# Reshaping a minibinder against a bacterial acyltransferase

Picture a tyrosine jutting from a helix, its broad ring set among leucines, isoleucines and positively charged side chains. That helix lies near the N terminus of our target, a bacterial acyltransferase.

Here is the target: MKFGLKSKLLKLITIYYKTRYKLKLGKRTFIHGPNEFNTDGSIEIGNDTVISRWSCYKPYGGYIKIGNNCSVNSFCHLSGNGGISIGDNVRIASHCVLISANHNFDRVDIPITYQGETRKQIIIEDDCWLGAGVKILAGVVVHRGSVIGAGSVVTKSVPPYSVVVGIPGKVIRLRVKDFDDIK

And here is our 66-residue starting minibinder: DFDFFDLDDDDDDFFDALDDLDSDDPRFLEILKALLSRLGSDGDMTPDEREMYMFVQSIIDILENR

Predicted starting complex, target first:
């Protein structure tokens, strides 16, 4: 692969993050600076993926896995306590939040901070687009080909090829006329 | 030799090799040291080559302090 000078410097910045935080990165993947990474757990990023600046990637004893040909824009926060798995060809716009755990709060006789957490995986399947300011809650699967409108809070899993908007997020239509036409 | 400061093709080979290795692999550090040596072999660096040299050195320092 042939790099221009500016690309060589960006590659060195990426290698710095790879080394400093022991990241597992695929080929032709670039990480702009600054970004915040936590070393408590694992972070893996596939090939041809671009990580923009000003985001936080915190596995918190779990994991964050991002596939191939993805983009994660600025000011995102990923908490991988219960695991975050992002597939291939995913576009994550700025200001997105993915948090794979919840504090427990069923008891009223002790403070919430002493009730522990429930960890549940977040899965973003291939070919999804998360609009700016989207929040994905613990345990949610965003199935293949779905579009999540800007500012939506997704509290429940959504079917393939959905268009989802709102707080809480609701499927407002499918991208296809007949679900059987997909594949 | 006469292409001492030509970074296009030879640097690409270093970056390709680094992509194939985890940072814990001993060959990763060896490749970085070879790149550092190539960048600094006679001290007549352009400002951009010096910036690359300093970046490579900082990564080596991280690895040697593990």
């Amino acid at each position: 692969m042939k790099f221009g000078l500016k690309s060589k410097l960006l590659k060195l910045i990426t290698i710095y993050y790879k080394t400093r935080y022991k990241l597992k990165l695929g080929k032709r993947t670039f990480i702009h600076g600054p970004n915040e990474f936590n070393t408590d757990g694992s972070i893996e990023i596939g090939n041809d993926t671009v990580i923009s600046r000003w985001s936080c990637y915190k596995p918190y004893g779990g994991y964050i896995k991002i596939g191939n040909n993805c983009s994660v824009n600025s000011f995102c926060h990923l908490s991988g306590n219960g695991g975050i798995s992002i597939g291939d060809n995913v576009r994550i716009a700025s200001h997105c939040v993915l948090i794979s755990a919840n504090h427990n709060f069923d008891r009223v006789d002790i403070p919430i901070t002493y009730q522990g957490e429930t960890r549940k995986q977040i899965i973003i399947e291939d070919d999804c687009w998360l609009g700016a300011g989207v929040k994905i809650l613990a345990g949610v699967v965003v199935h293949r080909g779905s579009v999540i409108g800007a500012g939506s809070v997704v509290t429940k899993s959504v079917p393939p090829y959905s268009v989802v908007v709102g707080i809480p997020g609701k499927v407002i239509r499918l991208r296809v006329k007949d679900f059987d036409d997909i594949k | 030799d006469f292409d001492f400061f030509d970074l296009d093709d030879d640097d690409d080979d270093f970056f390709d090799a680094l992509d194939d290795l985890d940072s814990d692999d001993p060959r990763f550090l060896e490749i970085l040291k070879a790149l550092l040596s190539r960048l600094g072999s006679d001290g007549d660096m352009t400002p951009d080559e010096r910036e690359m040299y300093m970046f490579v050195q900082s990564i080596i320092d991280i690895l040697e302090n593990r």

The tyrosine is the target's Y16. The binder lays its third helix along this residue and its greasy neighbours, while its first helix offers aspartates to the target's lysines. Nobody has measured binding here: every structure and outcome is a computed prediction. Each candidate makes replacements in the running best binder, which at first is the starting design.

## 1. S23→E

We begin in a binder loop, where S23 grazes the target's K18, T19 and K22. Glutamate here is predicted to destabilize the complex. It forms a salt bridge with target K18 and rests against I15, but the pose shifts, and binder D11 loses its bridge to target K8. The new pairing probably costs more elsewhere than it earns.

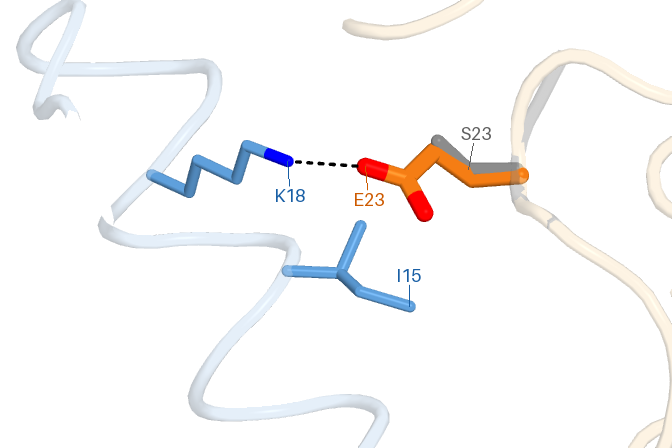
S23→E near target I15 and K18, with the old binder laid onto the new pose (old side chain gray, new orange, target residues blue). In every panel, a dashed line is a polar contact in that particular model; a bond that most other predictions lack is treated as absent in the text.

## 2. I62→V + R66→Y

Binder I62, in helix 3, sits against target Y16, T19 and R20. The binder's terminal R66 hydrogen-bonds to the backbone of target T19 and lies against the like-charged K22. The pair is predicted to destabilize the complex severely, and no reliable pose emerges. Both replacements may loosen this end of the interface, but we cannot divide the blame.

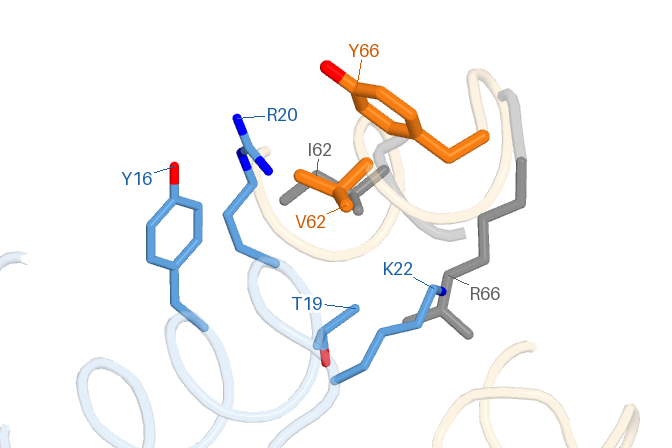
I62→V + R66→Y with target Y16, T19, R20 and K22.

## 3. E51→D

Earlier in helix 3, binder E51 leans on target L9. Shortening it is predicted to leave stability about the same. Aspartate makes no lasting contact with the target, which suggests that the original touch contributes little.

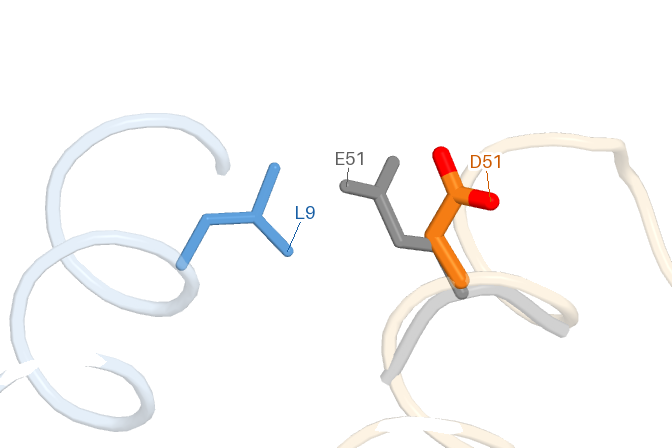
E51→D beside target L9.

## 4. M52→L + I62→P

Both positions belong to binder helix 3: M52 meets target K8 and L12, and I62 meets target Y16, T19 and R20. The prediction is a greatly destabilized complex, with no trustworthy placement of the binder. Proline lacks the backbone hydrogen that a helix needs, making it a natural suspect, though the branched leucine may also fit poorly.

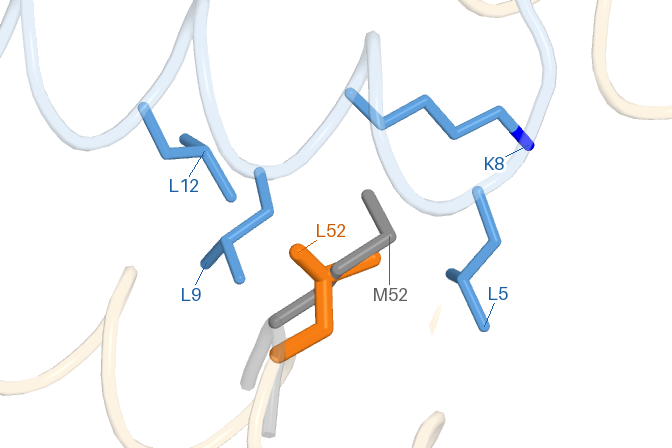
M52→L among target L5, K8, L9 and L12.

## 5. D22→I + D48→Q

The binder's loop residue D22 brushes target K18, while its D48, in helix 3, rests on target L5. Together these replacements are predicted to destabilize the complex sharply. The pose becomes uncertain. Removing two negative charges beside a lysine-rich surface could be the reason.

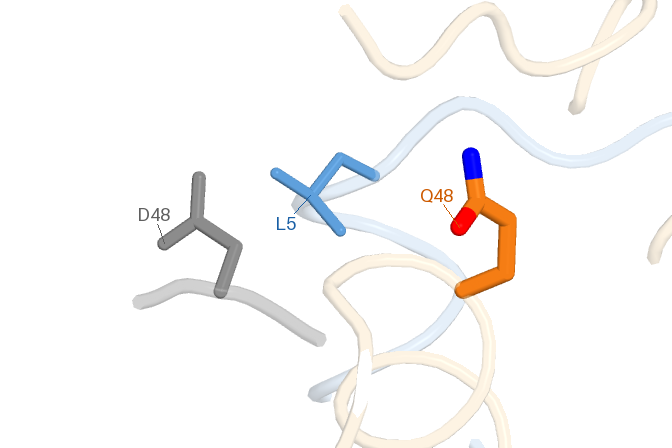
D48→Q near target L5, with the variant laid onto the earlier design's pose.

## 6. L7→P

Binder L7 lies in a loop, with no persistent hold on the target. Predicted stability hardly moves. Proline makes no steady contact either, and binder D12 slips off target M1. Presumably this loop can accommodate a more rigid backbone.

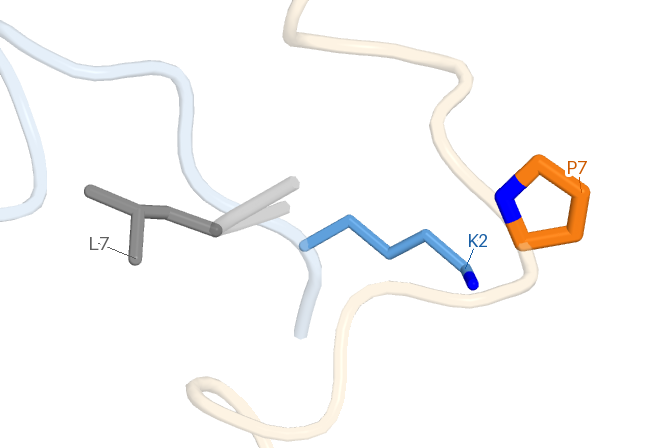
L7→P near target K2, with the old binder laid onto the new pose.

## 7. D19→S + L63→I

In binder helix 1, D19 forms a salt bridge with target K11 and touches K27; in helix 3, L63 lies against target T19. This candidate is predicted neither to stabilize nor to destabilize the complex appreciably. The serine makes a backbone hydrogen bond with target K18, and the isoleucine only skims T19. Binder D12 trades contacts at the target's N terminus for a bridge to K11, perhaps compensating. We still hold the starting design.

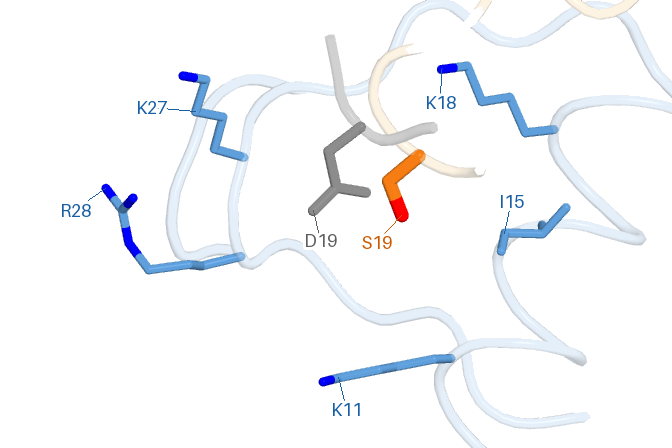
D19→S with target K11, I15, K18, K27 and R28.

## 8. F28→I + M52→V

Binder F28 reaches from helix 2 to target I15, and binder M52 covers target K8 and L12. These replacements are predicted to destabilize the complex heavily, leaving no dependable pose. Two smaller side chains may leave the hydrophobic interface underfilled, although this candidate cannot separate their effects.

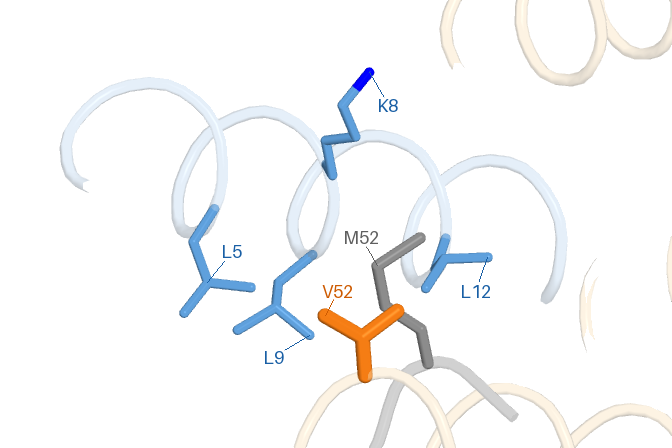
M52→V with target L5, K8, L9 and L12.

## 9. D24→E + R66→V

The binder's loop residue D24 just reaches target K22, and its R66 donates that hydrogen bond to the backbone of target T19. A large destabilization is predicted, and the binder cannot be placed with confidence. Valine's side chain cannot make arginine's hydrogen bond, a plausible cost, but the longer acid at position 24 may matter too.

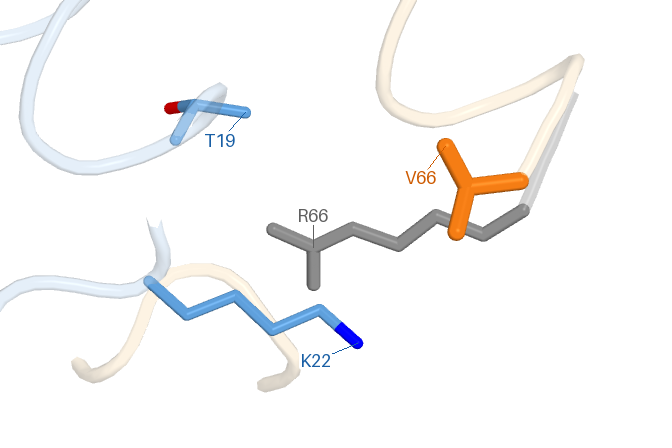
R66→V near target T19 and K22.

## 10. S23→T

We return to the binder's loop serine, in light contact with target K18, T19 and K22. Threonine is predicted to stabilize the complex, and this candidate becomes the running best. The new residue itself only grazes target T19. Elsewhere, binder D12 gains a bridge to target K8 and binder F55 reaches target Y16, while some contacts with target I15, K18 and K27 disappear. The extra methyl group may work indirectly, by adjusting how the helices sit.

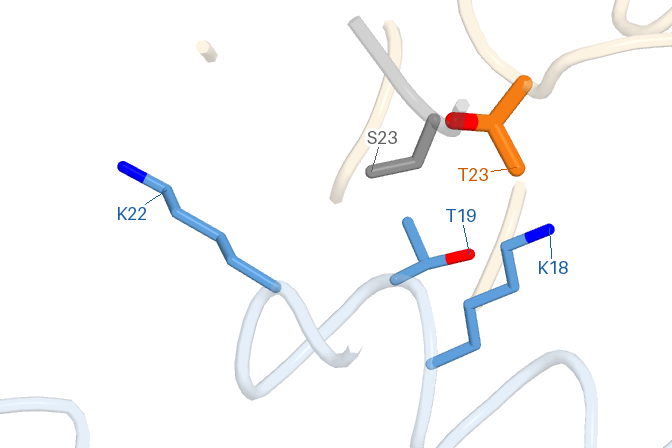
S23→T with target K18, T19 and K22.

## 11. D48→E + V56→F

In helix 3 of the running best, D48 pairs with target K6 and V56 touches target L12. The combination is predicted to destabilize the complex. Glutamate keeps the salt bridge, but phenylalanine lands on target L9 and I13, and the binder adopts a different pose. The ring may be too bulky for the earlier arrangement.

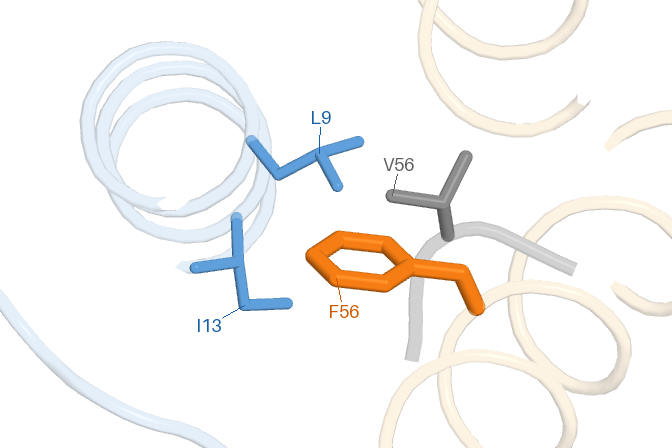
V56→F with target L9 and I13, the old binder laid onto the new pose.

## 12. D8→G

Binder D8 is a loop residue without a regular partner on the target. With glycine, the complex is predicted to be about as stable as before. Glycine finds no partner either, though binder D48 settles against target K6. This particular charge seems dispensable.

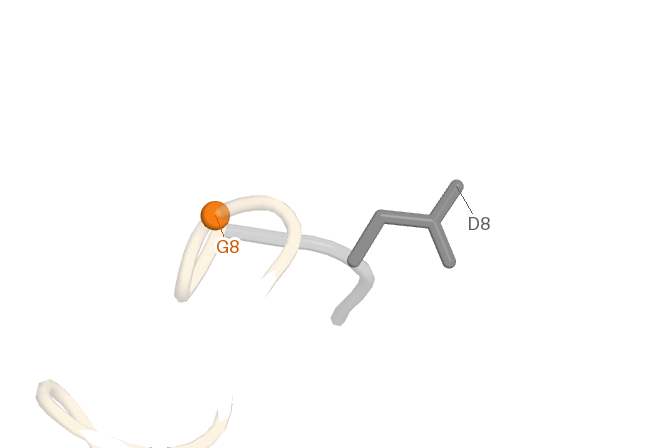
D8→G, with the old binder laid onto the new pose.

## 13. I59→M + L63→A

In binder helix 3, I59 nestles among target I15, Y16 and T19, and L63 also meets T19. Replacing both is predicted to destabilize the complex. The pose changes, with methionine on target I13 and Y16 and alanine making no steady contact. A likely reading is that the original pair helps hold this helix in register.

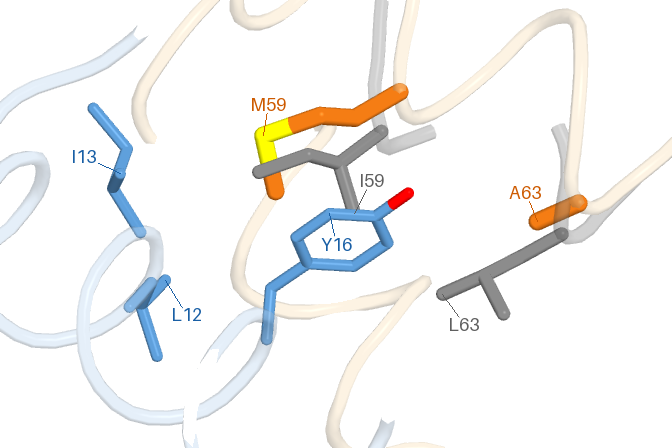
I59→M + L63→A with target L12, I13 and Y16, the old binder laid onto the new pose.

## 14. D13→K + V56→T

Binder D13, in helix 1, has no consistent target contact, while binder V56 rests on target L12. These replacements are predicted to stabilize the complex, so both join T23 in the running best. The lysine has no steady partner, the threonine only brushes L12, and binder D48 now nestles against target K6. Those contacts do not really explain the gain, and neither replacement can claim it alone.

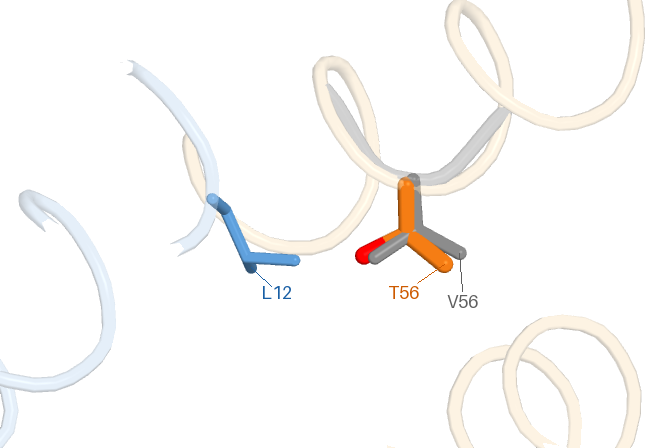
V56→T beside target L12.

## 15. L35→T

From binder helix 2, L35 makes only glancing contact with target L12. Here the prediction is a destabilized complex. Threonine loses even that touch, but the greater cost may lie within the binder, since it is more polar than leucine and less comfortable in a helix.

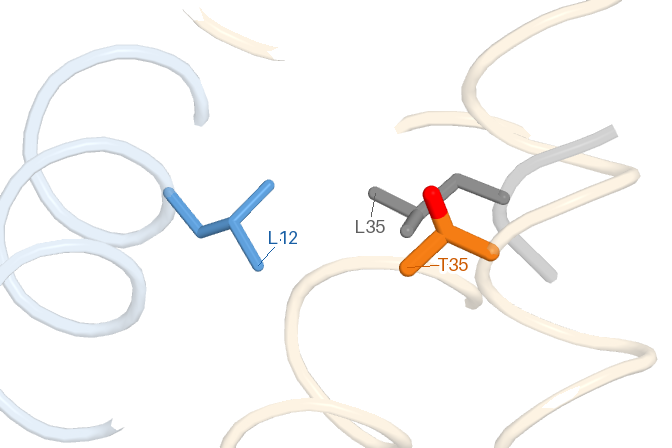
L35→T near target L12.

## 16. E51→W

Back in helix 3, binder E51 still leans on target L9. Tryptophan leaves the predicted stability essentially unchanged. Its ring lies against the same leucine. With both a short acid and a large aromatic tolerated, this position probably sits at the rim of the interface.

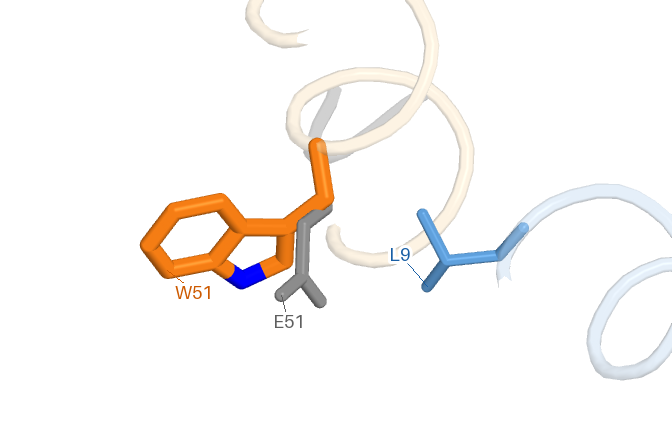
E51→W beside target L9.

## 17. D11→L + D48→E

Binder D11, in helix 1, forms a salt bridge with target K8; binder D48 bridges to target K6 and touches L5. We see little change in predicted stability, and the running best stands. Leucine keeps contact with K8 and glutamate with L5, but both bridges vanish. Exposed charge pairs may be worth little here, or leucine against the lysine's hydrocarbon stem may make up the difference.

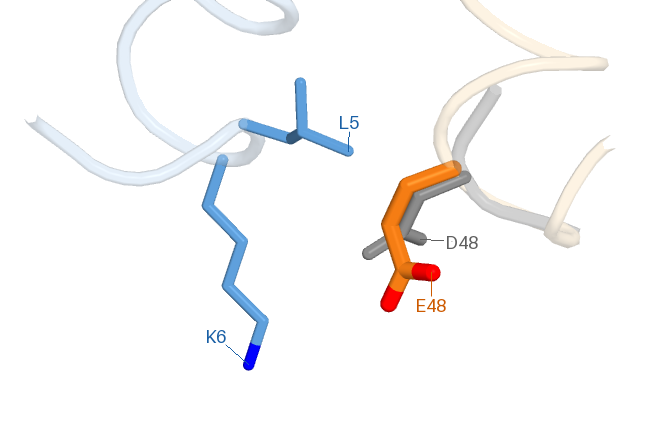
D48→E with target L5 and K6.

## 18. M52→V

By now M52, in binder helix 3, touches target L5, K8, L9 and L12. On its own, valine is predicted to destabilize the complex. It keeps the leucine contacts but no longer reaches K8. Methionine's long, flexible chain probably fills this hollow better, and it also suits a helix better.

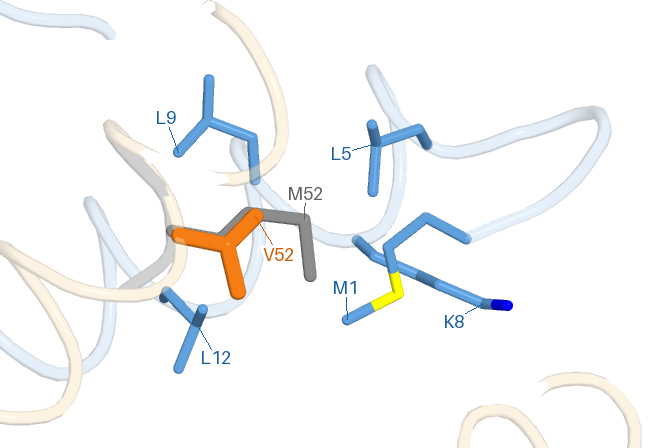
M52→V among target M1, L5, K8, L9 and L12.

## What this target asks of a binder

The overall best is candidate 14, carrying D13→K + S23→T + V56→T, which together are predicted to stabilize the complex greatly relative to the start. Its interface is modelled with confidence.

Here is its sequence: DFDFFDLDDDDDKFFDALDDLDTDDPRFLEILKALLSRLGSDGDMTPDEREMYMFTQSIIDILENR

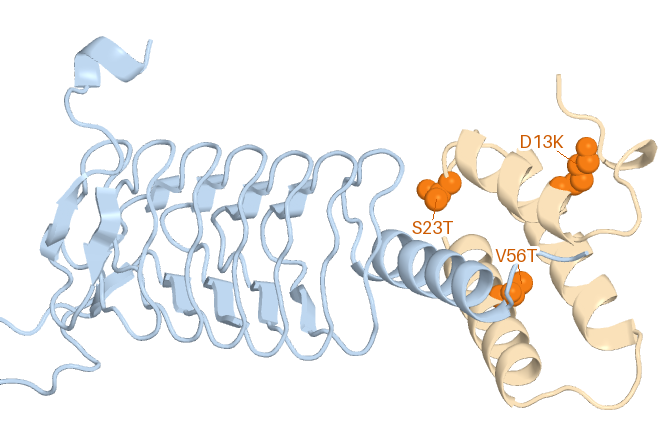
The whole final complex, target pale blue and binder pale orange, with side chains that differ from the start as orange spheres.

So what should you take away? The predictions favor a hydrophobic stripe along binder helix 3: a long, flexible M52 among the target's leucines, then aromatic F55 and branched I59 and I62 around target Y16, with binder L63 on target T19. From the side, binder F15 covers target L12, and binder L18 and F28 meet target I15. Acidic binder residues D11, D12, D19 and D48 border this core and pair with target K8, K11 and K6, though some of those bridges appear expendable.

The predictions also favor threonine over serine or glutamate at binder position 23, and K13 with T56 as a pair, while positions 7, 8 and 51 are forgiving. They argue against shortening binder M52 to valine or swapping L35 for threonine. With less certainty, because the replacements come in pairs, they warn against a bulky ring at 56, removing the acids at both 22 and 48, and disturbing the binder's F28, I59, I62 or terminal R66.